# Side-chain replacements in a minibinder against a carrier domain-containing protein

The binder covered a largely helical surface of its target, a carrier domain-containing protein, where aspartates and glutamates lay among leucines, isoleucines and other uncharged side chains. All structures and outcomes described here were predicted by computation, and none was measured.

Target sequence: MTFTRDEIKAATFDYAHAITDRSYTLDDMDEGLRLEDDLGLDSLDIIELMLCLEEDFAVPEPVQFPEDFNTLGDVITFACQSLKS

Starting binder, 94 residues: GYATLPIEEDRRLYERGLRRFVELRLEYHEAARLAAENPGRRPELEARMEELVQQLIAVLRMIRKLLKRINMPREEHRKRARKMARIVEAERRQ

Here is the predicted structure of the unmutated complex.
Amino acid sequence: MTFTRDEIKAATFDYAHAITDRSYTLDDMDEGLRLEDDLGLDSLDIIELMLCLEEDFAVPEPVQFPEDFNTLGDVITFACQSLKS
Amino acid sequence: GYATLPIEEDRRLYERGLRRFVELRLEYHEAARLAAENPGRRPELEARMEELVQQLIAVLRMIRKLLKRINMPREEHRKRARKMARIVEAERRQ
Repeated sequence: MTFTRDEIKAATFDYAHAITDRSYTLDDMDEGLRLEDDLGLDSLDIIELMLCLEEDFAVPEPVQFPEDFNTLGDVITFACQSLKS
Repeated sequence: GYATLPIEEDRRLYERGLRRFVELRLEYHEAARLAAENPGRRPELEARMEELVQQLIAVLRMIRKLLKRINMPREEHRKRARKMARIVEAERRQ
């Protein structure tokens, strides 16, 4: 199974939208968006997001509440790195 | 597989898990609020939050397995989760 970063990014944005029920436009799908400040995701929403990615892309379960996950790009990078091995 | 006898049990487990998930989220947020408001209790409350995160991960994994078994669309699950959150919040405000 091989997934591109763009596929993971699009899915991550869809999950974030679904979890928070916030409206986004495709023009706002920027990896620099902050998970809490821009997307309105709290720490538990981020955990749920990672579990969604785990199911759809076989990304490992997040084991920690991450201070390291500040932006959409952080989540996407983590997922991409986990899929390589 | 499709005609499994325990689908009613899986639906009951899903409903119970869904409520537990919502309750854990509310407890986590309450602990976080208290920790911000009460610095002297922060170590205790942060330890509670870590415990709640582990329970939340376990419940979410169970819920996701059950969604597959009962063939529930992800959008329907999210509607039910939002409704359950409102129910639990209303119960706690009484």

Each design was built on the current lead, the best-ranked sequence up to that point, and compared with it. The starting binder was the first lead.

## Helix 1 and the surface around target Leu44

As a result of Arg25Ala, predicted affinity decreased. Arg25, on binder helix 1, had formed salt bridges with target Asp42 and Asp45 and rested against Leu44. Alanine offered neither the charge nor the reach, a likely reason why the design could not be placed reliably on the target.

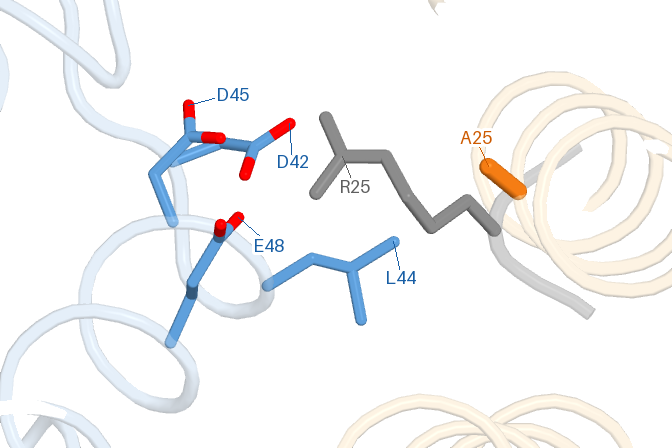
Arg25Ala, with the old side chain in gray, the new one in orange, and target Asp42, Leu44, Asp45 and Glu48 in blue. Here and below, any dashes link polar atoms that lie close in one sampled model; a bond that most other predictions lack is treated as absent in the text.

When the binder acquired Asp10Ala/Arg25Glu, the modelled complex was less stable, and its geometry was uncertain. Binder Asp10, also on helix 1, had made no consistent contact with the target. Glutamate at position 25 was the likelier cause, since it would face the acidic Asp42 and Asp45 of the target, but the replacements were not separated.

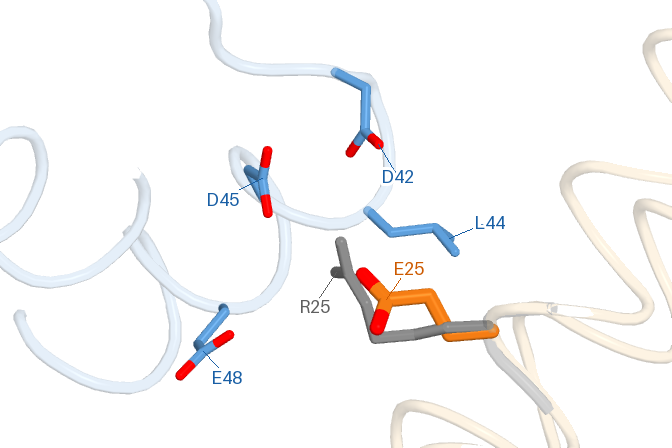
Arg25Glu laid onto the earlier design's pose, with target Asp42, Leu44, Asp45 and Glu48.

His29Glu/Arg61Leu was expected to weaken binding. His29 on binder helix 1 had hydrogen-bonded to target Asp42 and touched Leu44, while Arg61 on helix 2 had paired with target Glu54 and Glu61. No dependable binding mode emerged. Both replacements shifted the binder's charge in the negative direction, which plausibly suited this acidic surface poorly.

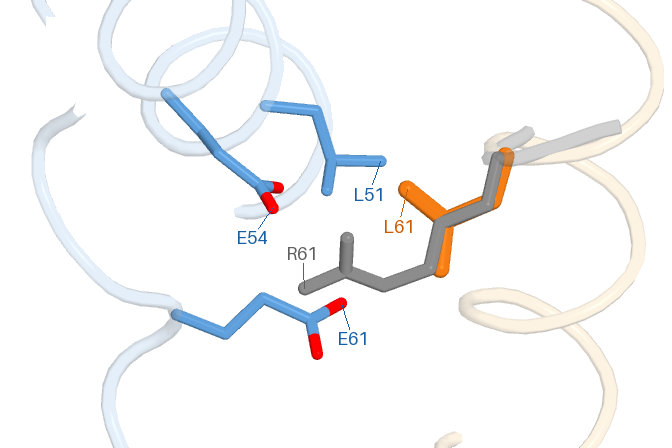
Arg61Leu with target Leu51, Glu54 and Glu61.

Evaluation of Tyr28Phe suggested that predicted binding was essentially unchanged. Both rings lay against target Leu44 from binder helix 1, so the tyrosine hydroxyl appeared to contribute little. The current lead kept Tyr28.

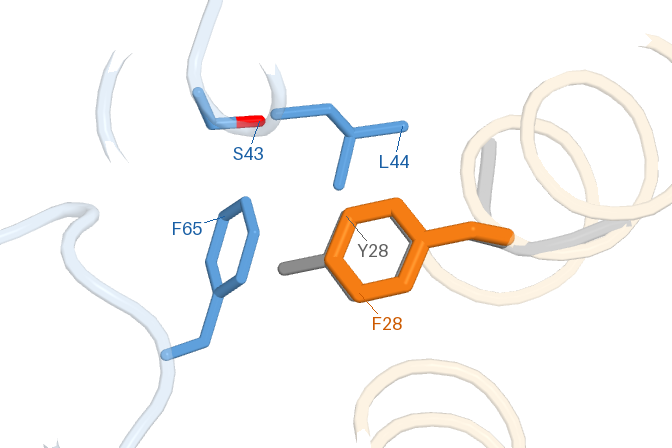
Tyr28Phe, with the old binder laid onto the new pose, beside target Ser43, Leu44 and Phe65.

With Arg25Trp/Arg61Asn, computed affinity fell. The replacements removed the binder charges that had paired with target Asp42 and Asp45 on one side and Glu54 and Glu61 on the other. Neither a bulky indole nor a short amide could form such salt bridges, although the design's position was too uncertain to show what they did instead.

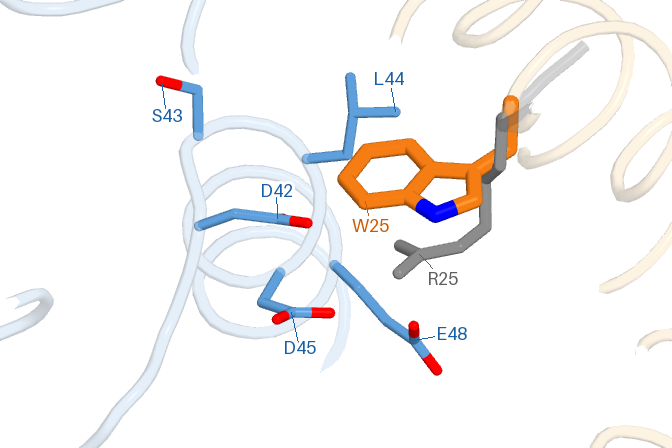
Arg25Trp laid onto the earlier design's pose, with target Asp42, Ser43, Leu44, Asp45 and Glu48.

Once the binder carried Arg25Lys, the complex was predicted to be less stable. Lysine preserved the positive charge, yet no well-defined complex resulted. Charge alone therefore seemed insufficient in this background, perhaps because the broad guanidinium group of arginine could span target Asp42 and Asp45 better than a single amine.

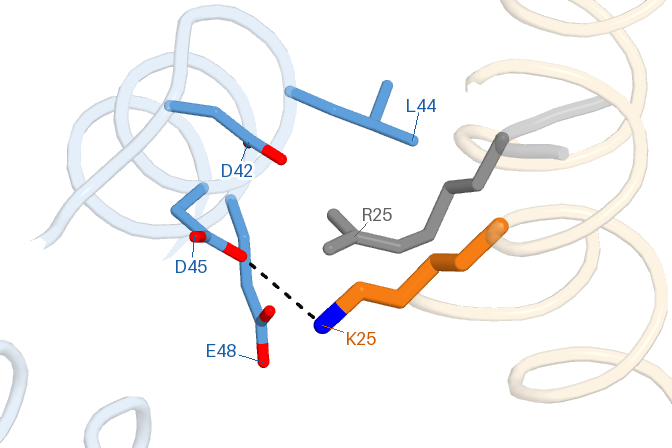
Arg25Lys with target Asp42, Leu44, Asp45 and Glu48.

The expectation for Arg25Lys/Lys68Arg was weaker binding. Lys68 on binder helix 2 had formed a salt bridge with target Glu55, which arginine could in principle retain. The second replacement did not make up for lysine at position 25, and the binder's placement again remained unresolved.

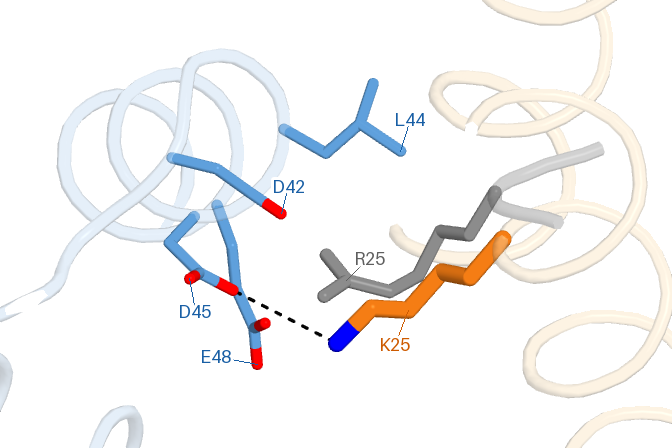
Arg25Lys beside target Asp42, Leu44, Asp45 and Glu48.

## Helix 2 and the target's exposed leucines

Assessment of Leu56Lys pointed to poorer predicted binding. Leu56 on binder helix 2 had made a hydrophobic contact with target Leu44. No trustworthy arrangement was obtained with lysine, possibly because its charged tip would have to shed water against a nonpolar partner.

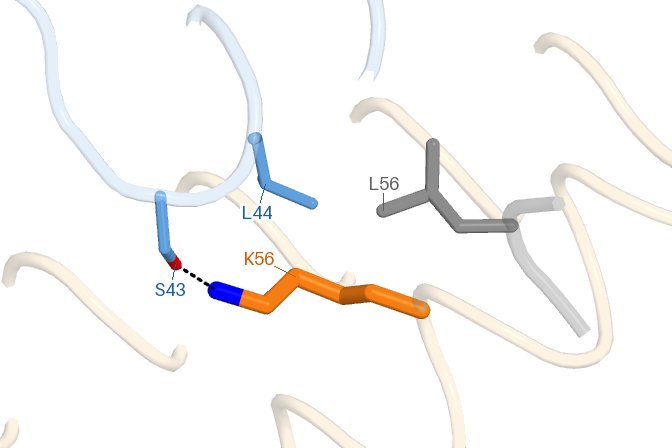
Leu56Lys with target Ser43 and Leu44.

As a result of Leu60Tyr/Arg61Asn, modelled affinity declined. Binder Leu60 had sat against target Glu48 and Leu51, next to the salt bridges made by binder Arg61. Tyrosine may have been too large for that space, and asparagine lacked the charge, but without a reliable structure neither explanation could be preferred.

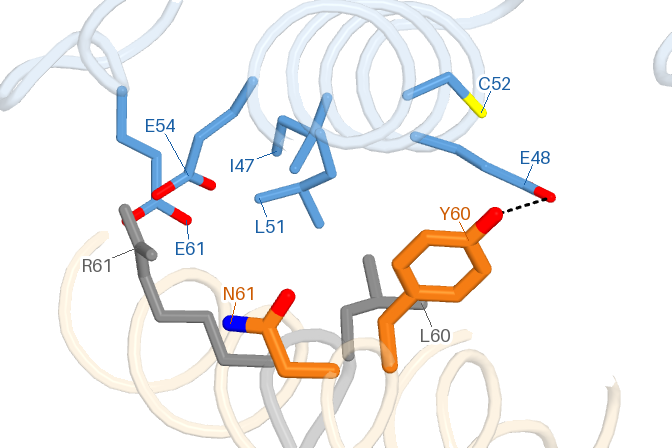
Leu60Tyr/Arg61Asn with target Ile47, Glu48, Leu51, Cys52, Glu54 and Glu61.

With Arg61Phe/Arg82Asn in the binder, the computed complex was less stable. Phenylalanine could not reproduce the ionic pairing with target Glu54 and Glu61, and asparagine shortened a helix 3 side chain that had reached target Asp21. The design had no clear binding orientation, perhaps reflecting the loss of two positive charges opposite acidic residues.

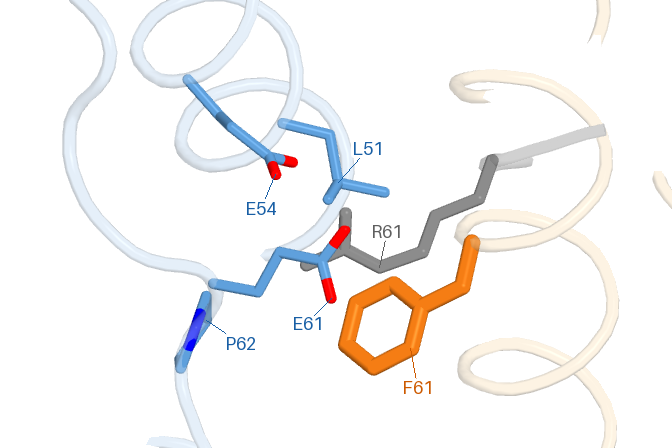
Arg61Phe with target Leu51, Glu54, Glu61 and Pro62.

Leu56Lys/Leu60Gln was predicted to weaken binding. The two binder leucines had covered target Leu44, Glu48 and Leu51, and the contacts of their polar replacements could not be established. Because Leu56Lys had been unfavorable alone, this design said little about glutamine at position 60. The starting binder remained the current lead.

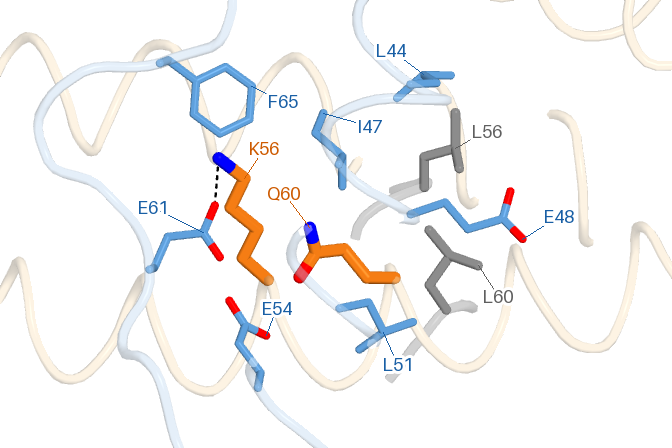
Leu56Lys/Leu60Gln with target residues including Leu44, Ile47, Glu48 and Leu51.

## Helix 3 opposite target Ala18 and Ile19

Evaluation of Arg78Tyr suggested much better predicted binding. Arg78 on binder helix 3 had touched target Ala18 and formed a salt bridge with Glu48. Tyrosine gave up that bridge and lay against both Ala18 and Ile19. Elsewhere, binder Ile57 met target Ile47 and binder Arg82 hydrogen-bonded to the backbone of target Ala18, while binder Arg64 lost contact with target Cys52. The ring may have suited this small nonpolar patch and helped the neighboring side chains to settle. This design became the current lead.

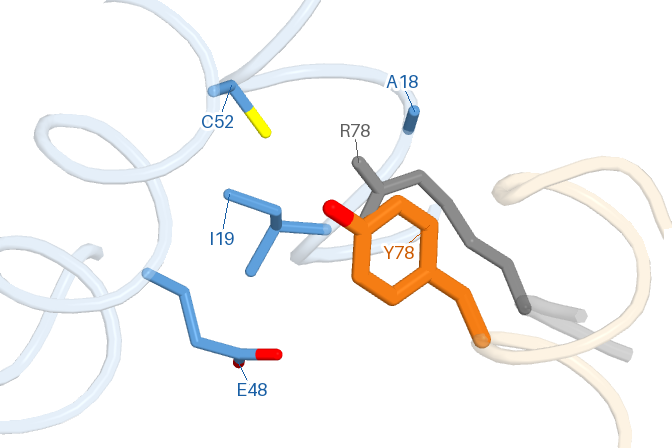
Arg78Tyr with target Ala18, Ile19, Glu48 and Cys52.

## Helices 1 and 2 along target Leu44 to Leu51

When Arg25Ala was added to the Tyr78 lead, predicted affinity held. Binder Arg25 had paired here with target Asp42, Asp45 and Glu48 and rested on Leu44, whereas alanine only grazed Leu44. Target Glu48 gained a contact with binder Tyr78 and a backbone hydrogen bond from binder Arg64, although binder Arg82 lost a salt bridge to target Asp21. The same replacement had been unfavorable in the starting binder, so the Tyr78 interface apparently depended less on this arginine. The current lead retained Arg25.

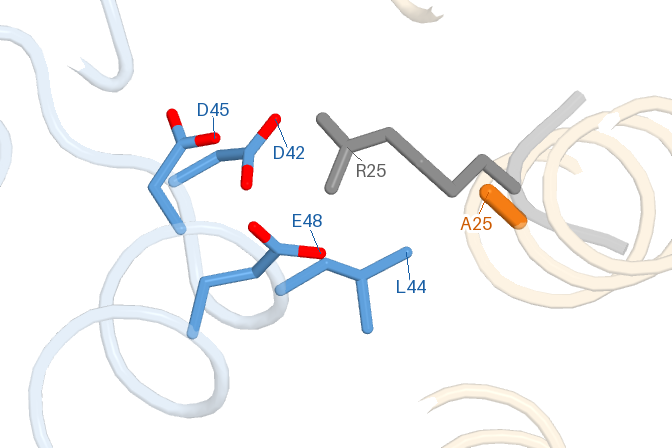
Arg25Ala with target Asp42, Leu44, Asp45 and Glu48.

When the binder acquired Arg25Leu/Arg61Asn, the modelled complex was far less stable. Both arginines had formed salt bridges to the target, and without them no credible binding mode was found. Since alanine had been tolerated at position 25, the cause could have been asparagine at 61, the shape of leucine or the combined loss of charge.

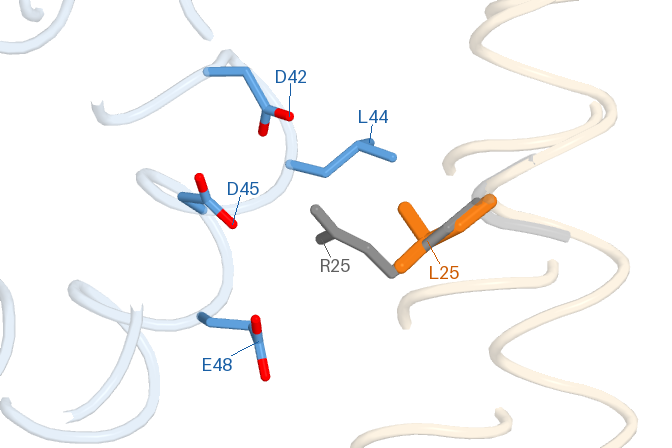
Arg25Leu laid onto the earlier design's pose, with target Asp42, Leu44, Asp45 and Glu48.

Tyr28Gln/Leu56Phe was expected to leave binding about the same. Both new side chains stayed against target Leu44, and the larger phenylalanine also reached Ile47, while binder His29 no longer leaned on target Asp42. The surface around Leu44 seemed to accept uncharged partners of different shapes. Neither replacement was carried forward.

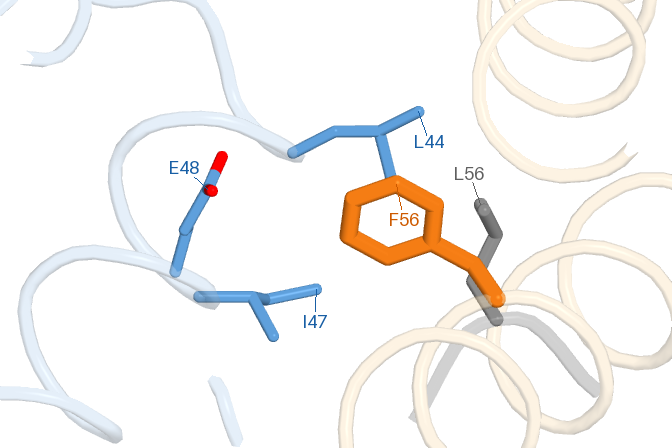
Leu56Phe with target Leu44, Ile47 and Glu48.

Assessment of Ile57Lys indicated little change in predicted binding. Ile57 on binder helix 2 had touched target Ile47, whereas lysine ran along Leu51 and formed a salt bridge with target Glu61. Binder Tyr78 gained a hydrogen bond to target Glu48, but binder Arg25 and His29 both lost their interactions with target Asp42. The gains and losses may have cancelled, and the current lead kept Ile57.

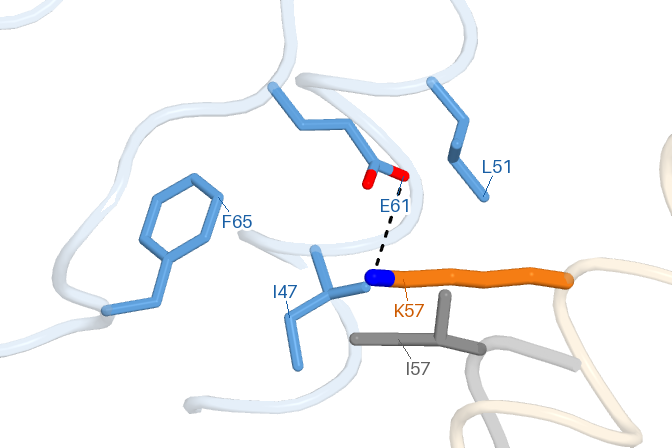
Ile57Lys with target Ile47, Leu51, Glu61 and Phe65.

## The surface around target Tyr15 and Cys52

As a result of Arg74Tyr/Tyr78Arg, computed affinity increased. Arg74 on binder helix 3 had touched target Cys52 and paired with Glu55 and Asp56. Tyrosine there fitted against target Tyr15, Glu48 and Cys52 and hydrogen-bonded to Glu48. The restored Arg78 kept the contacts with target Ala18 and Ile19 and added salt bridges to Asp45 and Glu48.

Binder Ile57 also reached target Leu51, and binder Arg64 hydrogen-bonded to target Tyr15 and the Cys52 backbone. Target Asp42 lost its salt bridge with binder Arg25 and its packing with His29. The exchange appeared to let helix 3 combine aromatic packing with charge pairing at target Glu48, though neither replacement could be credited alone. Both were carried into the current lead.

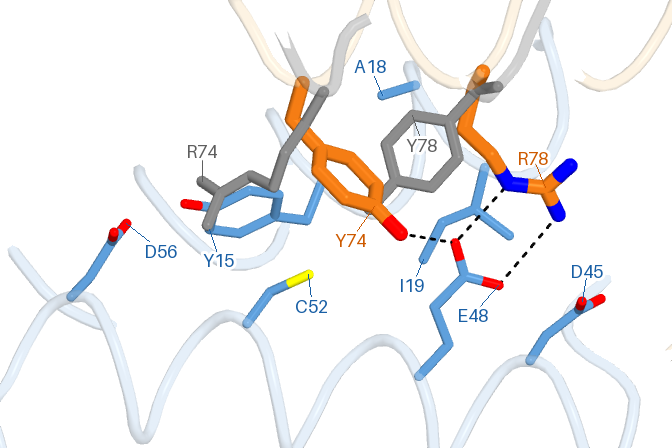
Arg74Tyr/Tyr78Arg with target Tyr15, Ala18, Ile19, Asp45, Glu48, Cys52 and Asp56.

Once the binder carried Arg61His/Arg64Met, the complex was predicted to be more stable. On binder helix 2, Arg61 had paired with target Glu54, whereas histidine only brushed Leu51 and Glu55. Methionine preserved the packing of Arg64 against target Cys52 and Glu55 but gave up its hydrogen bonds and its salt bridge to Asp56. Binder Arg82 gained a hydrogen bond to the backbone of target Thr20 and lost its packing against Asp21, while binder Glu75 lost contact with target His17 and Ala18.

These contacts did not readily explain the improvement, although methionine may have been easier to bury beside target Cys52 than a charged group. The pair was retained.

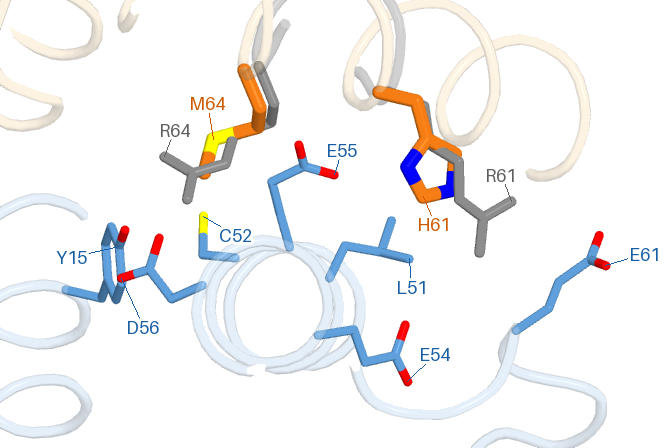
Arg61His/Arg64Met with target Tyr15, Leu51, Cys52, Glu54, Glu55, Asp56 and Glu61.

## The interface as a whole

The best design differed from the starting binder by Arg61His/Arg64Met/Arg74Tyr. It ranked far above the start, and its interface was predicted with confidence.

Final sequence: GYATLPIEEDRRLYERGLRRFVELRLEYHEAARLAAENPGRRPELEARMEELVQQLIAVLHMIMKLLKRINMPYEEHRKRARKMARIVEAERRQ

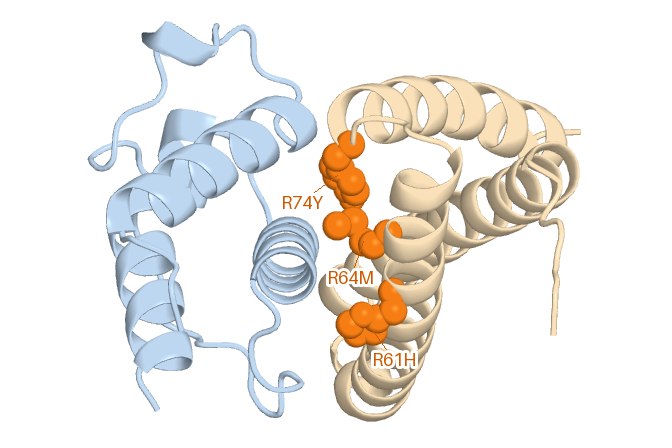
The whole final complex, with the target in pale blue, the binder in pale orange and the side chains that differ from the start as orange spheres.

The predictions favored a binder with an uncharged center. Its Tyr28 and Leu56 covered target Leu44, its Ile57 and Leu60 covered Leu51, and its Met64 and Tyr74 met Cys52, with the tyrosine also engaging Tyr15 and Glu48. A tyrosine on helix 3, at position 74 or 78, was present in every lead that outranked the start. Around this center, the favored side chains were long and basic: binder Arg25 and Arg78 for target Asp45 and Glu48, Lys68 for target Glu55, and Arg82 for target Asp21 and the backbone from Ala18 to Thr20.

Binder positions 28 and 57 tolerated some variation, and position 56 accepted phenylalanine alongside Gln28. The predictions disfavored lysine at position 56 and, in the starting background, every design that replaced Arg25. They also disfavored the paired replacements that introduced glutamate at 25 or 29, or tyrosine or glutamine at 60, and they supported giving up Arg61 only where histidine came together with Met64.